The target was the zinc finger DksA/TraR C4-type domain-containing protein from the Pseudomonas syringae group.

Target sequence: MALMSTEQLLDQTDDEYMNLDQLAFFKDRLEVKAAELRDRLLSSPASCEIERHPDEADLASDEENRAVAASMIERNRQTLSHVLKALEILALGDYGFCQETGEAIGLQRLLLVPESLYSVESMRVLEAKGMHQRRVV

Starting minibinder sequence: MSKEQREKNRKKRKKALLKVIELANKFEPEDKSEVMRAVDLLYDAPDDNTGYLEQIFDVIEAAEKAGIKTPEEFLEVVRQLLAILEEMEAAQ

Modelled complex:
């Protein structure tokens, strides 16, 4: 099955939102992203997951580096969790719609963050950024 | 504006949108809020904004020529794009 290009995706009309071709497109994007995140997590230094006390090996610089690495691993784990959840929602037929409101998230947002589940979670963020949001598109 | 010019502008706008998304995926900035706003403005832009679209591509091409390498450098480019895009929106 040949996937459409991103340009072809953006040429589709609103009536075509999350049709079978678009769902296949985003399923592939999510699967690729999941594989990349899994690879990052497997390649991360396992030292961040060492359960032993680090009392002698932890100079201040080493402790800062471990804290940064742990933060990055946790962020990747959270993103992977969201990607896997998005794949579940896609399999159920609900992908591309806000989990709280049911409104379309939007192709442009999903192209940037395909694991997005909530368009309205960003209402607080959009208001903080001063964007004017009265227009419908 | 002619129908042909509107279609040319539509193609340019989509190309700019895709380029911003491509760079965001490459640099993976932690905070994508400004990128999302730029993407929204490009996606919603009308097709009769030829001068603004040319400025947007000039910024993107200059950034690639300069060889931006960090998420922070990318976000600065996004802020330059936002200045143009917000001016474009205000002129509508």
């Amino acid at each position: 099955m040949a996937l459409m290009s991103t340009e072809q995706l953006l040429d589709q009309t609103d009536d075509e939102y999350m049709n079978l071709d678009q769902l296949a497109f985003f399923k592939d994007r999510l699967e690729v992203k999941a594989a990349e995140l899994r690879d990052r997590l497997l390649s991360s230094p396992a030292s961040c997951e060492i359960e032993r006390h680090p009392d002698e090996a932890d100079l201040a610089s080493d402790e800062e580096n471990r804290a940064v690495a742990a933060s990055m691993i946790e962020r990747n784990r959270q993103t992977l969790s969201h990607v896997l959840k998005a794949l579940e929602i896609l399999a159920l037929g609900d992908y591309g719609f806000c989990q709280e409101t049911g409104e379309a998230i939007g192709l442009q947002r999903l192209l940037l963050v395909p694991e997005s589940l909530y368009s309205v979670e960003s209402m607080r963020v959009l208001e903080a950024k001063g964007m004017h949001q009265r227009r419908v598109v | 504006m002619s129908k042909e010019q509107r279609e040319k502008n539509r193609k340019k706008r989509k190309k700019a949108l895709l380029k911003v998304i491509e760079l965001a995926n490459k640099f993976e900035p932690e905070d994508k809020s400004e990128v999302m706003r730029a993407v929204d403005l490009l996606y919603d832009a009308p097709d009769d904004n030829t001068g603004y679209l040319e400025q947007i591509f000039d910024v993107i091409e200059a950034a690639e020529k300069a060889g931006i390498k960090t998420p922070e450098e990318f976000l600065e480019v996004v802020r330059q794009l936002l200045a143009i895009l917000e001016e474009m929106e205000a002129a509508q």

Every structure and every verdict on binding here came from computation, not from experiment.

The first mutant changed binder Leu17 to Tyr and Tyr43 to Phe. Both original residues lay against target Leu10, and Tyr43 also touched target Gln108. The mutant scored far below the starting design, which remained the current lead. No reliable binding pose emerged. A ring at 17 may have crowded Leu10, or the hydroxyl at 43 may have mattered.

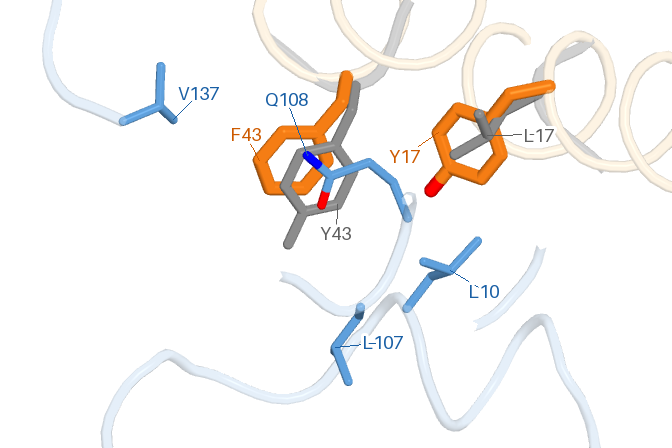
Tyr43 to Phe and Leu17 to Tyr, overlaid on the earlier pose near target Leu10 and Gln108, with old side chains gray, new ones orange and target residues blue. These views use one predicted model apiece and draw its polar contacts as dashes; the discussion ignores those that don't recur across predictions.

Binder Ala24, which grazed target Leu112, was changed to Tyr, as was Glu89, which had no stable contact. The pair was predicted to be harmless but no gain, and was not kept. Tyr24 packed against Leu112, while Tyr89 stayed off the target. The pose shifted and binder Glu30 lost its salt bridge to target Arg75, perhaps offsetting the added packing.

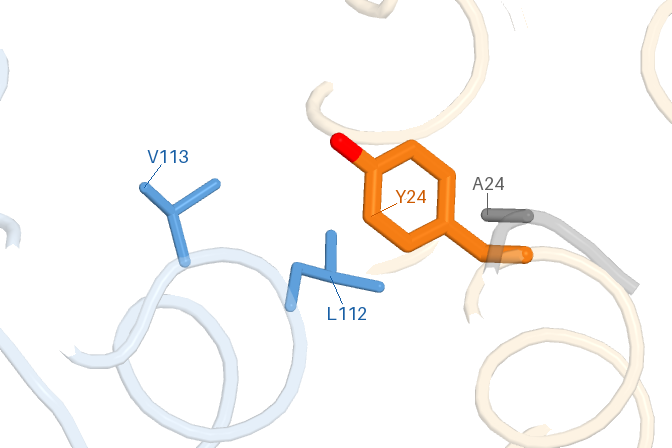
Ala24 to Tyr, with target Leu112 and Val113.

Ala24 to Tyr was then paired with Tyr43 to Leu, replacing the binder's ring against target Leu10 and Gln108. This mutant was far inferior by the score and had no dependable pose. Since Tyr24 had just been tolerated, losing Tyr43 was the likelier cause.

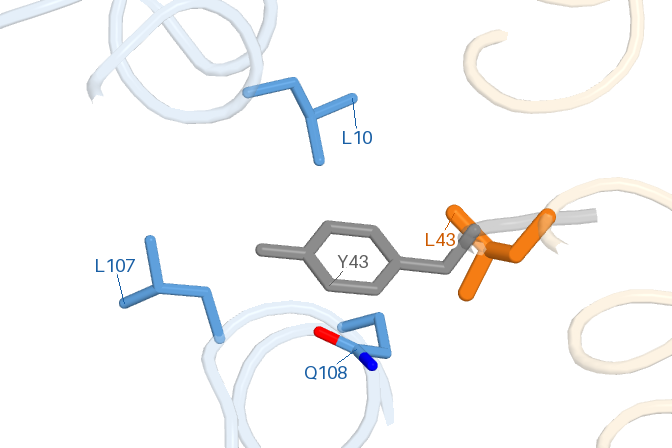
Tyr43 to Leu, with target Leu10, Leu107 and Gln108.

In the binder's second helix, Val35 went to Ile and Asp40 to Phe. Val35 had rested on target Leu112, while Asp40 hydrogen-bonded to target Gln108 and formed a salt bridge with Arg109. The change was predicted to be very harmful, leaving the binder without a convincing placement. Phenylalanine could supply neither polar bond, a plausible cause, though Ile35 may have contributed.

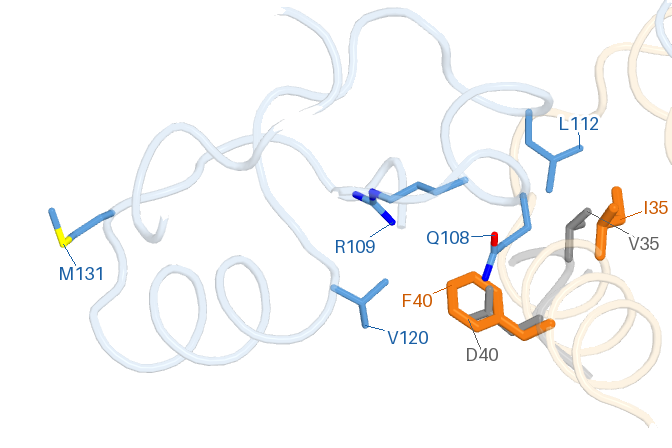
Asp40 to Phe and Val35 to Ile, with target Gln108, Arg109 and Leu112.

Another mutant combined Lys32 to Arg with Ser33 to Lys. Binder Lys32 had leaned on target Leu112, and Ser33 had no lasting contact. It scored well below the current lead. Arg32 no longer packed on Leu112 and sat near the target's Lys33, suggesting repulsion between positive charges. The binder's own new lysine did not engage the target.

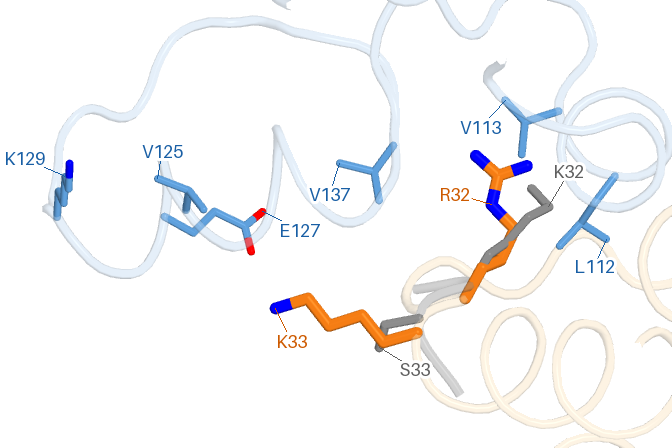
Lys32 to Arg and Ser33 to Lys, with target residues including Leu112 and Val113.

Binder Lys14, which touched target Leu10 and formed a salt bridge with Asp11, became Tyr, and the noncontacting Asp31 became Trp. The result was inferior by the score. Tyr14 still packed on Leu10 and hydrogen-bonded to its backbone, while Trp31 found no partner. The salt bridges to target Asp11 and Arg75 both disappeared, which may have outweighed the new bond.

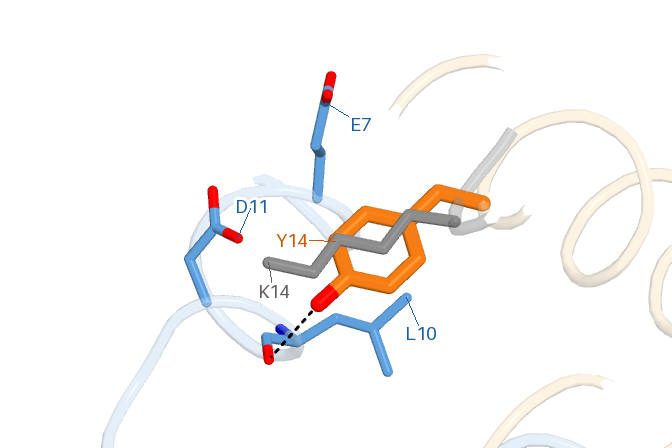
Lys14 to Tyr, with target Glu7, Leu10 and Asp11.

Lys14 to Ile replaced the same lysine, together with Asn25 to Gln at a binder position that only brushed target Leu111 and Leu112. This mutant scored above the starting design and became the current lead. Ile14 packed against target Glu7, Leu10 and Asp11, and Gln25, one carbon longer than asparagine, hydrogen-bonded to the Leu111 backbone. Binder Arg10 took over the salt bridge to Asp11, and Ile21 gained contact with target Leu112. Broader packing with the charge pair preserved probably helped, but neither mutation could be credited alone.

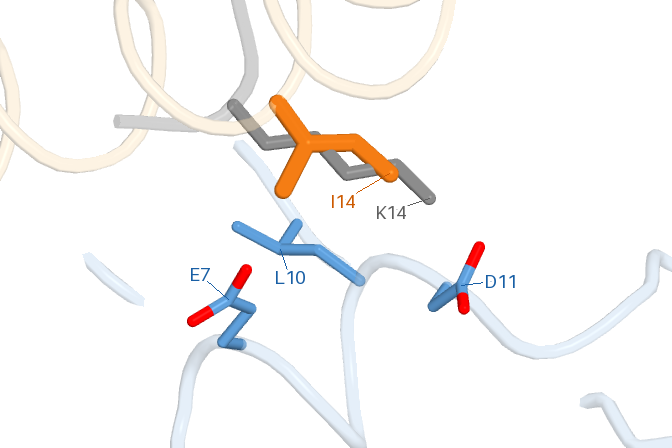
Lys14 to Ile, with target Glu7, Leu10 and Asp11.

On this background, binder Lys32, now only skimming target Leu112 and Val113, went to Asp, and Asp40, bonded to target Gln108 and Arg109, went to His. The mutant was greatly inferior by the score, with no trustworthy pose. As with phenylalanine, position 40 had lost its negative charge, again suggesting that Arg109 needed an acidic partner.

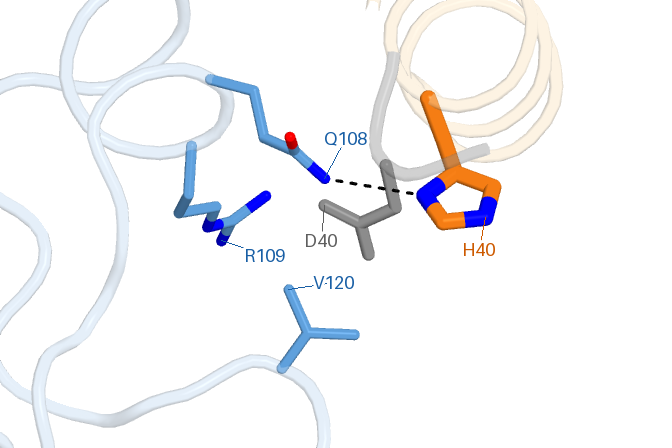
Asp40 to His, with target Gln108, Arg109 and Val120.

Ile21 to Asn and Glu30 to Ala altered the binder's contact with target Leu111 and Leu112 and its salt bridge to Arg75. The mutant scored about level with the current lead and was set aside. Asn21 hydrogen-bonded to the Leu111 backbone as Gln25 lost that bond, and Ala30 made no stable contact. The Glu30 salt bridge therefore seemed dispensable, and an amide at 21 workable.

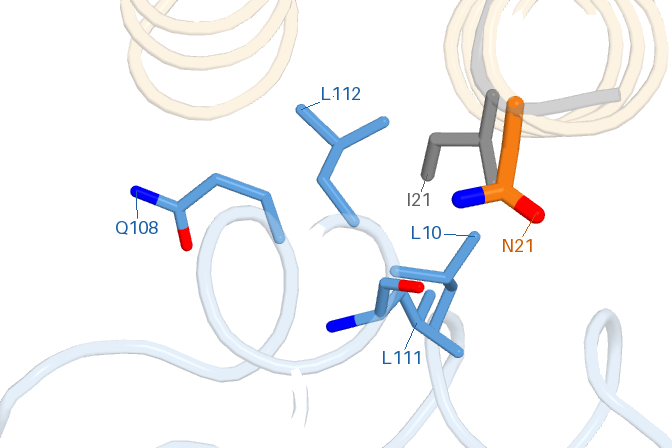
Ile21 to Asn, with target Leu10, Gln108, Leu111 and Leu112.

Binder Ile14, lying across target Glu7, Leu10 and Asp11, was changed to Leu, and Asp31, still off the target, to Lys. The predicted harm was large. Leu14 barely reached Leu10 and Asp11, Lys31 made no contact, and binder Ile21 and Val39 slipped off target Leu112. Isoleucine's branching may have fitted better, although this mutant and the one with Tyr14 both also removed Asp31.

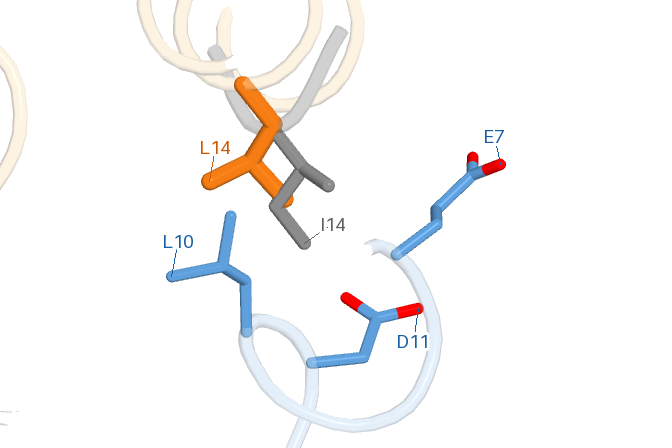
Ile14 to Leu, with target Glu7, Leu10 and Asp11.

Two binder loop prolines, neither in steady contact with the target, were replaced: Pro29 to Leu and Pro46 to Glu. The mutant was superior by the score and took over as the current lead. Neither new residue engaged the target, so direct contacts did not explain the gain. The loops may have relaxed: Gln25 added a hydrogen bond to the target's Leu112 backbone, and Glu30 moved from target Arg75 onto Leu112 and Val113.

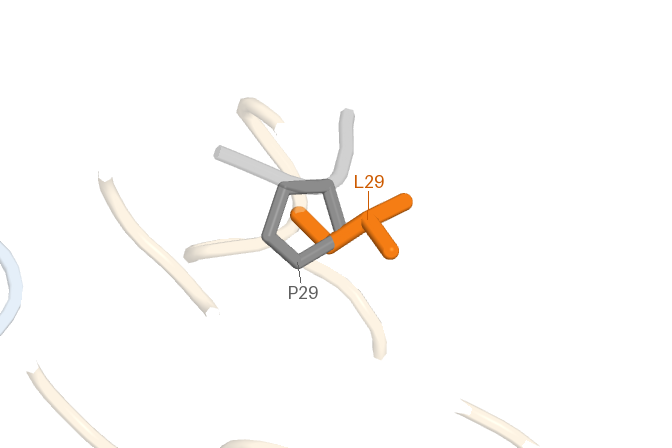
Pro29 to Leu, with no target residue near enough to be drawn.

Next came Arg10 to Phe with Ile21 to Val. Binder Arg10 had bonded to the target's Leu10 backbone and Asp11 side chain, while Ile21 covered target Leu111 and Leu112. The score fell far below the current lead's. Phe10 merely grazed Asp11, and the shorter Val21 retained only Leu112. Losing either the charge pair or the contact with Leu111 could have been responsible.

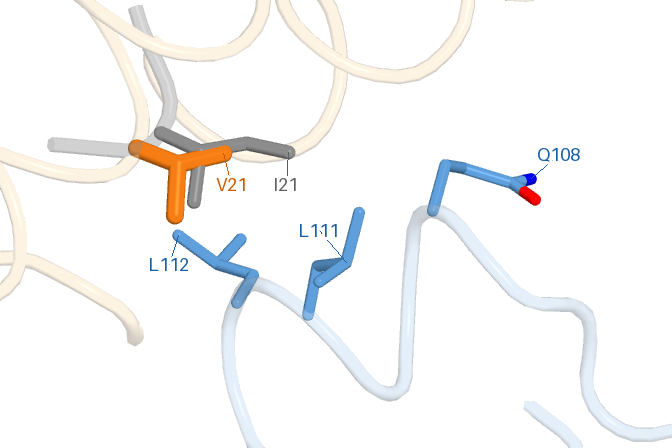
Ile21 to Val, with target Gln108, Leu111 and Leu112.

Binder Met36, which lay along target Arg109, became Ser, and Val39, against target Gln108, became Ile. Together they were predicted to be harmful. Ile39 touched both Gln108 and Leu112, but Ser36 lost Arg109, and binder Ile21 and Glu30 came away from Leu112. Serine was probably too short to replace methionine's packing, or the larger Ile39 displaced its neighbors.

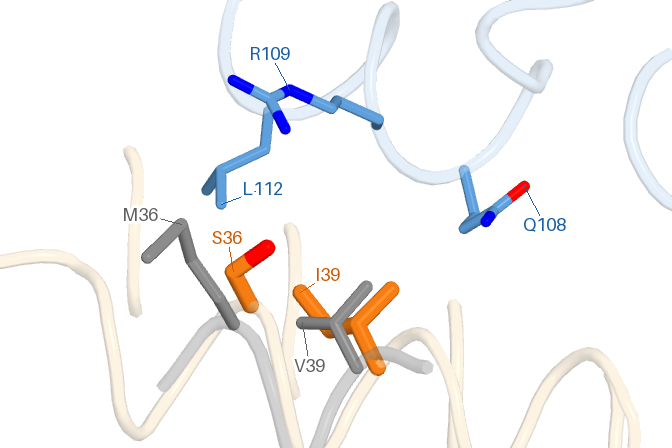
Val39 to Ile and Met36 to Ser, with target Gln108, Arg109 and Leu112.

Gln25 to Met exchanged the binder amide bonded to the backbone of target Leu111 and Leu112, while Val39 to Asn changed the residue against target Gln108. This mutant was markedly inferior by the score. Met25 packed on target Arg29 instead, Asn39 stayed on Gln108, and binder Leu18 lost target Leu10. Methionine could not donate the backbone hydrogen bonds, which likely contributed.

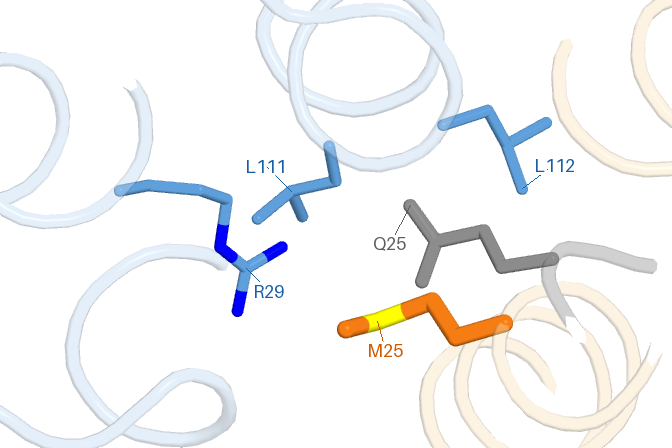
Gln25 to Met, with target Arg29, Leu111 and Leu112.

Tyrosine replaced both binder Arg10, the partner of target Leu10 and Asp11, and Met36, the partner of target Arg109. The mutations were predicted to be severely harmful, and no credible pose remained. Like phenylalanine, tyrosine at 10 could not form a salt bridge, and a rigid ring at 36 may have fitted less well than flexible methionine.

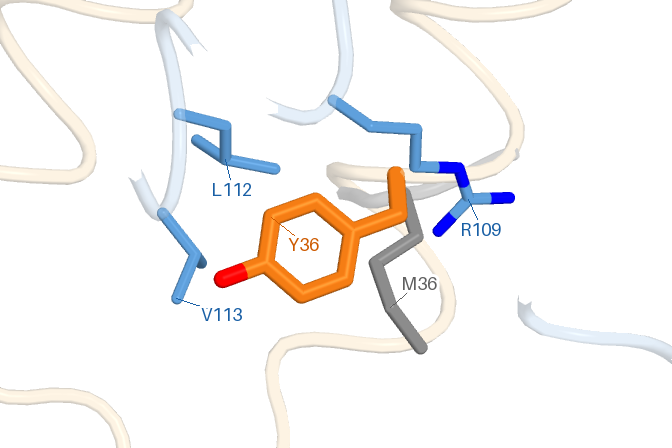
Met36 to Tyr, overlaid on the earlier pose, with target Arg109, Leu112 and Val113.

Binder Ile21, on target Leu111 and Leu112, went to Thr, and Tyr43, on target Leu10 and Gln108, went to Ser. The mutant scored far below the current lead and could not be placed with confidence. All three replacements of Tyr43 had ended this way, pointing to a need for both its ring and its hydroxyl, though each came with a second mutation.

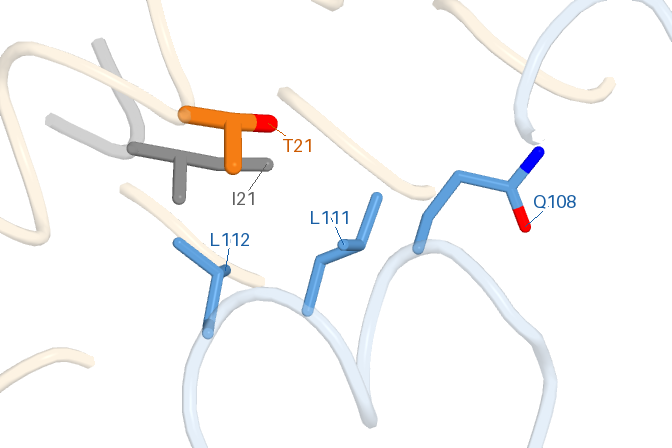
Ile21 to Thr, with target Gln108, Leu111 and Leu112.

The best design overall carried Lys14 to Ile, Asn25 to Gln, Pro29 to Leu and Pro46 to Glu. It scored above the starting design, and its interface was predicted with confidence.

Final sequence: MSKEQREKNRKKRIKALLKVIELAQKFELEDKSEVMRAVDLLYDAEDDNTGYLEQIFDVIEAAEKAGIKTPEEFLEVVRQLLAILEEMEAAQ

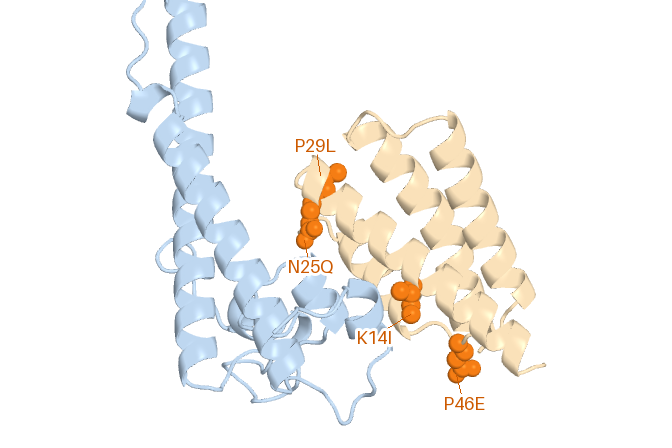
The final complex, with the target pale blue, the binder pale orange and side chains that differ from the start as orange spheres.

The predictions favored nonpolar cover for two patches on the target: binder Ile14, Leu18 and Tyr43 around Leu10, and Ile21 and Val35 at Leu111 and Leu112. Beside these, Met36 and Val39 packed on target Arg109 and Gln108. The favored polar groups were an acid at binder 40 for Gln108 and Arg109, an arginine at 10 for Asp11, and an amide at 25, or alternatively 21, for the Leu111 backbone. Binder Glu28 paired with target Arg40 and Arg75 but was never varied, and the loops fared better without their prolines at 29 and 46.

With the caution that mutations always came in pairs, the predictions argued against replacing binder Tyr43 or Asp40, putting aromatic rings at 10, using Leu or Tyr at 14, straying far from methionine's size and shape at 36, and adding positive charge near target Lys33.